Mutating a minibinder against ribosomal protein uS8

Target, small ribosomal subunit protein uS8: MNLSDPVANMLTSIRNANMRGYKTVIFPYSVFKWQICKKLVGNNFLSQCWYDDKNRNIKVDIKYANQNSRIHQIKKISKPSQHIHWQVAELKKNCRGRGFYFISTPFGLLTHREALAKNQGGKIIFFIS

Starting binder, a helical protein of 75 residues: SVKKEMKRVINFMEKAVKKGKLTLEDLENFSLYFKMHYPEHKKFYELMEKYMKNLTDKSKKELVKELKEELKKVQ

Co-folded model of the target and the binder:
């Protein structure tokens, strides 16, 4: 049984770099990680991301304005051994307040607002605010 | 359940094929989702990956047929 959680490892690397004020974080490539990074750029948590095909790495830059990033909290929600699936009703109930829940759906990785707009439940991956 | 999710995806694909709106990105998203969350259903998502290599109007219809056959094998 595989005990590693590559998404959690990536999110921890981003969290640690943010706490230390580092600009660039590098981690091994996967299609799912790439989807997450693009979504984080699109929601202004990262300034950019790119794929280093030669080394099979993703590189991301944390977005800073006036020495502060937008990232306050990152929390992985689903684990490899414990998947959390929310239907639309659960999304409405649980995804309240400030921040973004990211949901894996057959139609791609969506924020909770995008998932609600599409009337689509899915597997809750992480929270970021 | 996985069977309900497979049905929903197949129904979407069938409708999209009839309208000429099924894209490579749709298949990429579908296959990744099942690969990530239902790795035990390897034939189902590998069929999508197979057809992604040469996606034509004819092959889209054939993919839907093959996915329906795989769905019948799922309890």
């Amino acid at each position: 049984m595989n005990l590693s959680d590559p998404v959690a490892n990536m999110l921890t690397s981003i969290r640690n770099a943010n706490m230390r004020g580092y600009k660039t974080v590098i981690f091994p490539y996967s299609v799912f990680k790439w989807q997450i990074c693009k979504k984080l750029v699109g929601n202004n948590f990262l300034s950019q991301c790119w794929y280093d095909d030669k080394n099979r790495n993703i590189k991301v830059d944390i977005k800073y304005a006036n020495q502060n990033s937008r990232i306050h909290q990152i929390k992985k929600i689903s684990k490899p051994s414990q998947h959390i699936h929310w239907q639309v009703a659960e999304l409405k109930k649980n995804c309240r307040g400030r921040g973004f829940y990211f949901i894996s759906t057959p139609f791609g990785l969506l924020t909770h607002r995008e998932a609600l707009a599409k009337n689509q439940g899915g597997k809750i991956i992480f929270f970021i605010s | 359940s996985v069977k309900k999710e497979m049905k929903r995806v197949i129904n979407f694909m069938e409708k999209a094929v009839k309208k000429g709106k099924l894209t490579l990105e749709d298949l990429e998203n579908f296959s990744l989702y099942f690969k990530m969350h239902y790795p035990e259903h390897k034939k189902f998502y590998e069929l999508m990956e197979k057809y992604m290599k040469n996606l034509t109007d004819k092959s889209k219809k054939e993919l839907v047929k093959e996915l329906k056959e795989e769905l019948k094998k799922v309890q």

The site comprised the target's loop residues P106, F107 and G108, strand residues S104, T105 and K123, and a helical patch around F32. The binder's second helix supplied most contacts, through N29, F30, Y33, M36 and H37, while V9 and F12 reached the loop from its first helix. All structures and binding changes described here were predicted by computer, not measured.

Round 1 combined E5Q, F12M, L32F and Y33T, and gave a much poorer predicted binder. No reliable pose emerged. The binder's Y33 had lain across target S104, T105 and P106, a span threonine probably cannot cover, though any of the mutations could have contributed.

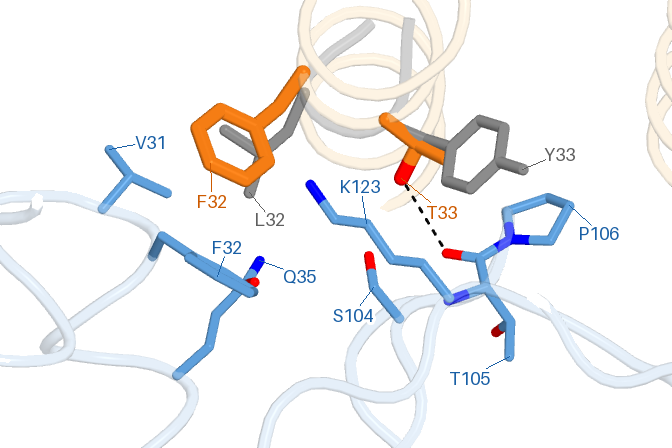
Y33T and L32F near target V31, F32 and P106, with old side chains gray, new ones orange and target residues blue. The close-ups each come from a single predicted structure, whose polar contacts are dashed; the discussion ignores those that don't recur across predictions.

Round 2 tried F30H and L32V, which outperformed the start in silico and became the current lead. The binder's H30 kept the backbone hydrogen bond to target P106 and the packing against F107, and added another hydrogen bond to the P106 backbone. Binder V32 settled against target V31 and F32, where leucine had only grazed the helix. A ring able to hydrogen bond and a more compact hydrophobic group may both have helped.

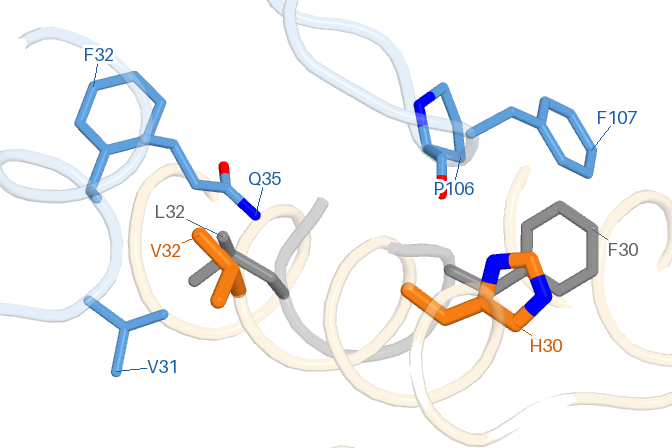
F30H and L32V with target V31, F32, P106 and F107.

In round 3, R8H, V9A, Y33T and M36R were together predicted to be strongly deleterious. The binder could not be placed with confidence. The replaced residues had covered the target's loop and F32, so several packing surfaces changed at once.

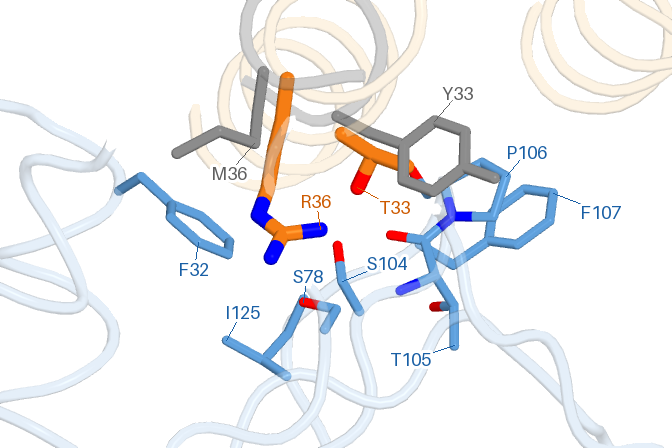
Y33T and M36R, laid onto the earlier design's pose, near target F32, S104 and P106.

V32I, H37N and E69K, in round 4, were predicted to bind far worse, again without a dependable pose. Binder H37 had packed against target S104 and K123 and hydrogen bonded to S104. Asparagine can hydrogen bond but lacks the ring, which may have mattered, as might the extra bulk of isoleucine.

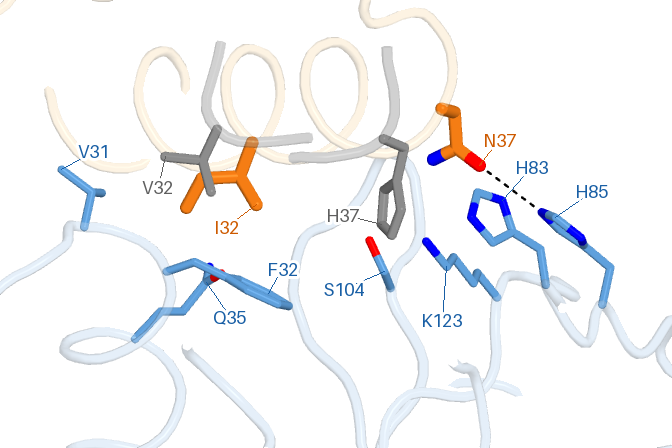
H37N and V32I near target V31, F32, S104 and K123.

Round 5 introduced R8K, H37F, K43R and M48F, a better predicted binder that took over as the current lead. Binder F37 gave up the hydrogen bond to target S104 but extended its packing to H83 and I125, suggesting room for a larger aromatic face. Binder K8 stayed against target F107 and gained a hydrogen bond to Q120. The other two mutations made no lasting contact with the target.

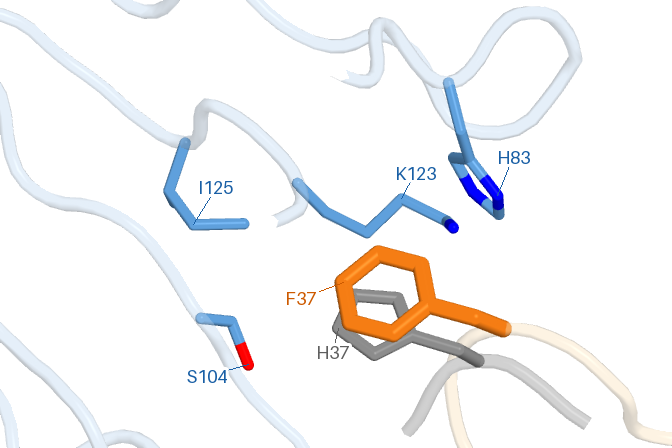
H37F with target H83, S104, K123 and I125.

Round 6, with K8L, E28R and F37Y, underperformed the current lead in silico. Binder Y37 regained a hydrogen bond to target S104 and left I125, while L8 could not hydrogen bond to Q120. Target K123 also lost its contacts with binder Y33 and Y38, which may have outweighed the new bond.

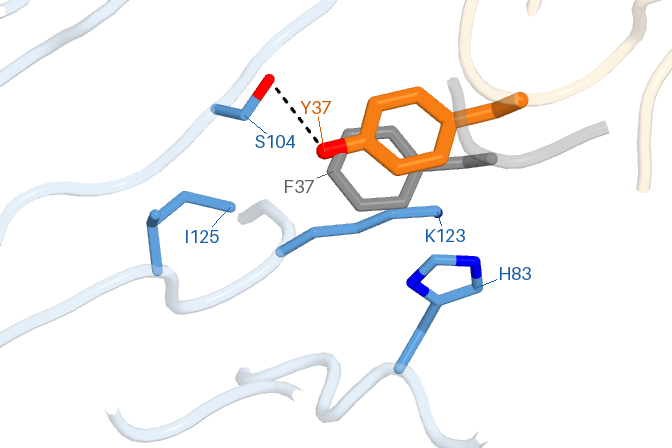
F37Y with target H83, S104, K123 and I125.

The round 7 pair, F12Y and K21E, was predicted to be neutral and was not kept. Binder Y12 leaned on target F107 as phenylalanine had, and loop position 21 had no steady contact either way.

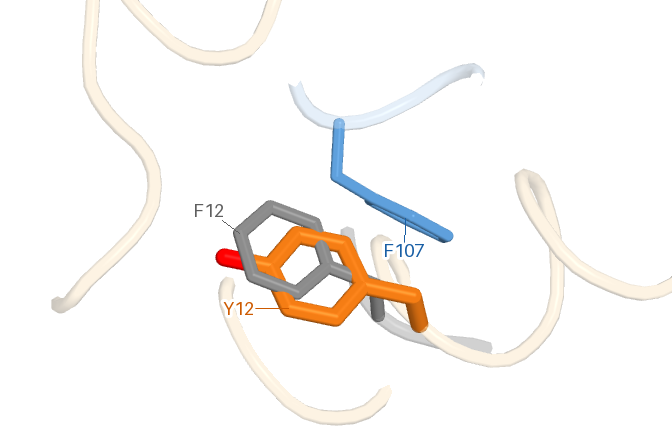
F12Y beside target F107.

Round 8 made E28W and N29Q, which were predicted to be very harmful. Binder Q29 still hydrogen bonded to target Q35 but lost asparagine's bond to the F107 backbone, perhaps because the extra methylene misplaced the amide. Binder W28 added packing on target Q35, yet V9 came away from target F107 and V32 from target F32.

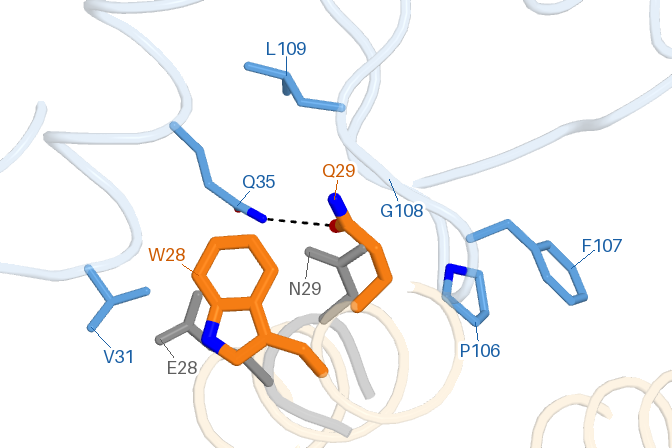
N29Q and E28W near target V31, Q35, F107 and G108.

With V9I, N29G and H30Y, round 9 also underperformed badly in silico. Glycine removed the binder's N29 side chain and its hydrogen bonds, leaving only a faint touch on target P106. Binder Y30 packed against the loop but no longer hydrogen bonded to it. Since I9 kept valine's contacts, the lost polar anchors were the likelier cause.

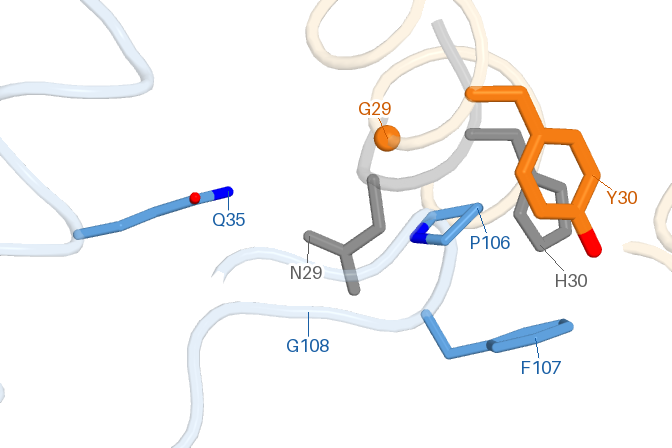
N29G and H30Y with target Q35, P106, F107 and G108.

Round 10 brought E5Q, K8Y, E28R and Y33R, and was predicted to bind much worse. No trustworthy pose was found. In the current lead, binder E5 formed a salt bridge with target K123, and Y33 hydrogen bonded to the same lysine. Removing the acid and adding arginine nearby plausibly made that region less welcoming to a positive charge.

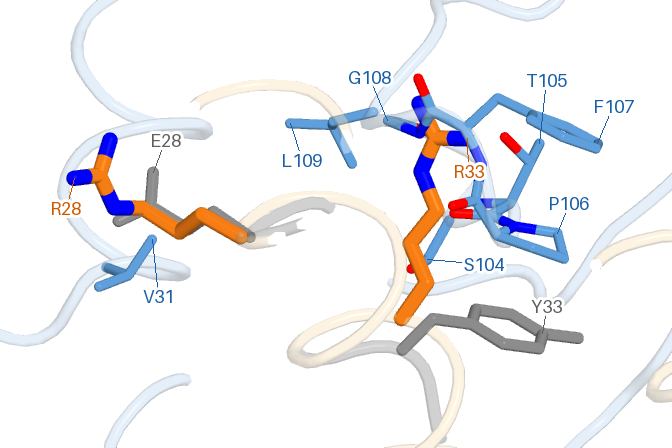
Y33R and E28R, laid onto the earlier design's pose, near target V31, S104 and P106.

E5Q, K8N, Y33N and F37V made round 11 a far poorer predicted binder, with its placement uncertain. Both binder rings covering target S104 and K123 were gone, along with the salt bridge, and the smaller replacements probably left too little surface to pack.

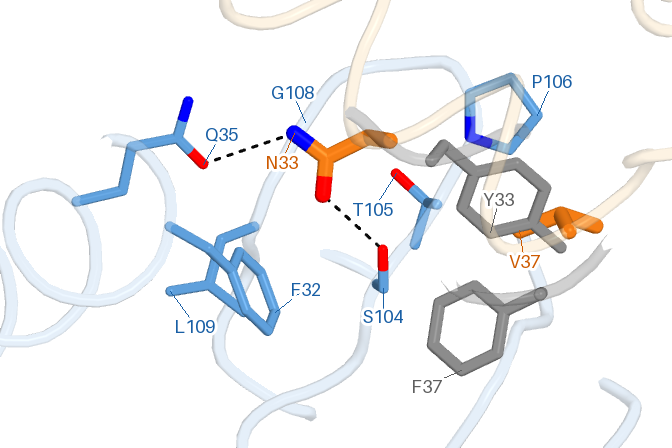
Y33N and F37V near target S104, T105 and P106.

Round 12 tested V9I, H30Q, V32I and Y38H, a set predicted to be highly deleterious. Binder Q30 kept the backbone pairing with target P106 but lost histidine's additional hydrogen bond. Target F107 lost packing from binder positions 8, 9 and 30, and H38 did not reproduce tyrosine's hydrogen bond to target K123. Binder I32 kept valine's partners, so the losses elsewhere seemed more telling.

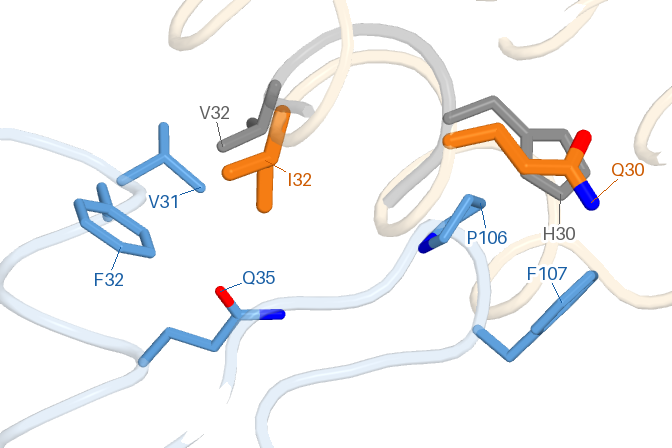
H30Q and V32I with target V31, F32, P106 and F107.

In round 13, V9A, N29T, Y33F and Y38F were predicted to bind far worse and yielded no convincing pose. The binder kept both rings but lost the hydroxyls that had hydrogen bonded to target K123. Because N29 and V9 changed too, this did not establish that either hydroxyl was essential.

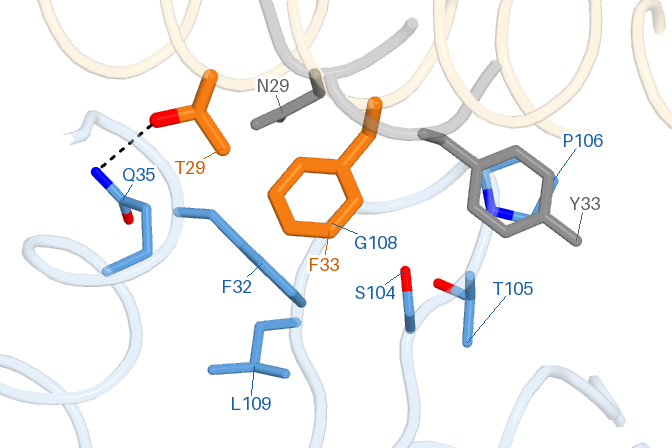
Y33F and N29T near target Q35, S104, P106 and G108.

Round 14 paired E5D with V32P and fell far short of the current lead in silico. The shorter binder D5 rested on target P106 and no longer bridged to K123. Binder P32 still touched target V31 and F32, but proline lacks the backbone NH that a helix uses, and may have strained the main binding helix.

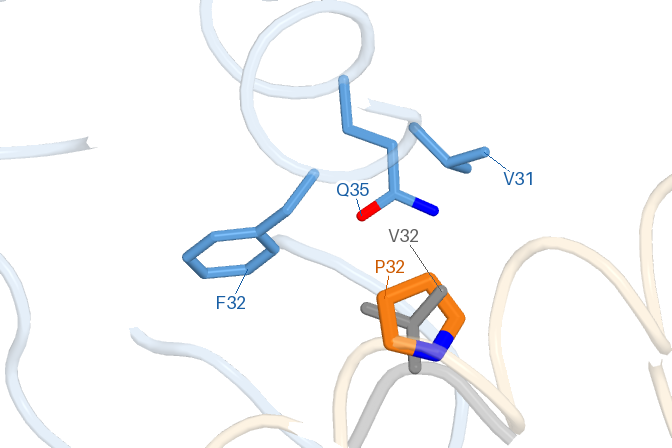
V32P with target V31, F32 and Q35.

F12W and E28Q, in round 15, were predicted to be harmless but no improvement, and were set aside. Binder W12 stayed on target F107, although K8 and V9 drew away from it. Binder Q28 still lay against target V31, suggesting that this contact did not need a charge.

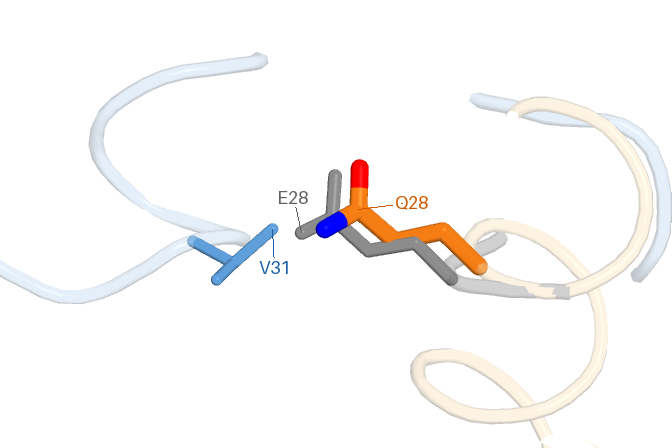
E28Q beside target V31.

Round 16 combined F12Y, M36E and F37W, which were predicted to be beneficial and became the current lead. Binder W37 left target I125 but reached S78, hydrogen bonded to S104 and made a hydrogen bond with H83 involving the backbone. Binder Y38 gained packing on target H83 and K123, while K8 lost its bond to Q120. Binder E36 and Y12 kept their predecessors' partners, so the broad indole was the likeliest source of the gain, though it was not tested alone.

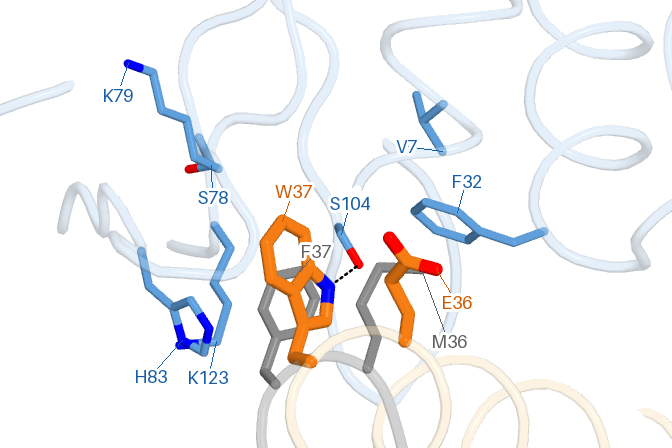
F37W and M36E with target F32, S78, H83, S104 and K123.

Round 17 tried E28I and Y33V, giving a much poorer predicted binder. Of tyrosine's partners, binder V33 kept only target P106. The pose shifted, breaking the binder's E5 salt bridge and pulling N29 off target F107. Binder I28 still met target V31, pointing to the missing ring as the more probable cause.

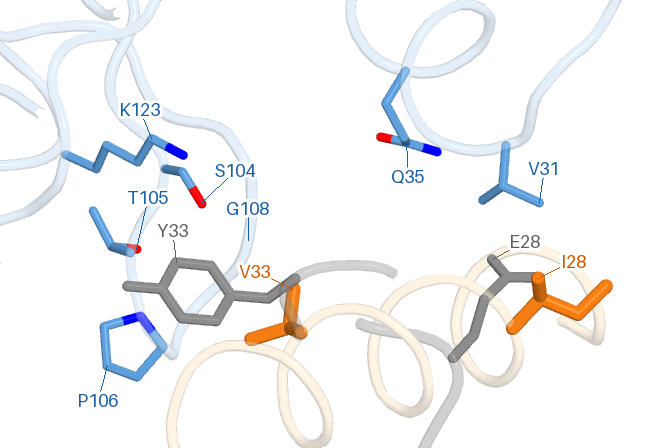
Y33V and E28I near target V31, S104, P106 and K123.

The best design was the round 16 lead, a far better predicted binder than the start, with a confidently modelled interface. It carried R8K, F12Y, F30H, L32V, M36E, F37W, K43R and M48F.

Its sequence: SVKKEMKKVINYMEKAVKKGKLTLEDLENHSVYFKEWYPEHKRFYELFEKYMKNLTDKSKKELVKELKEELKKVQ

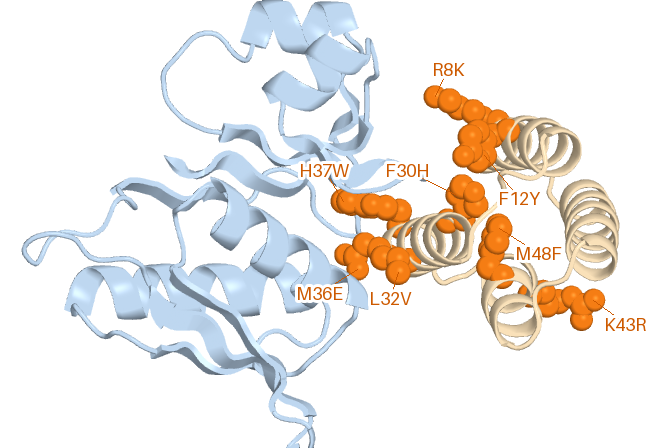
The whole final complex, with the target pale blue, the binder pale orange and side chains that differ from the start as orange spheres.

Against this target, the predictions favor a helix with tyrosine at binder position 33, spanning target S104 to P106, and a large aromatic at 37, with tryptophan in the best design, beside target H83 and K123. They favor asparagine at binder 29 and histidine at 30, which hydrogen bond to the target loop's backbone, and a compact valine at 32 against the target helix. Binder E5 and Y38 offer polar partners to target K123, and V9 covers P106. Binder position 12 accepted phenylalanine, tyrosine or tryptophan against target F107, and 36 accepted methionine or glutamate.

The predictions argue against replacing binder Y33 or N29, putting a small side chain at 37, placing proline in the binding helix, or stripping target K123 of its partners. Every variant changed several residues, so these preferences are inferences from combinations.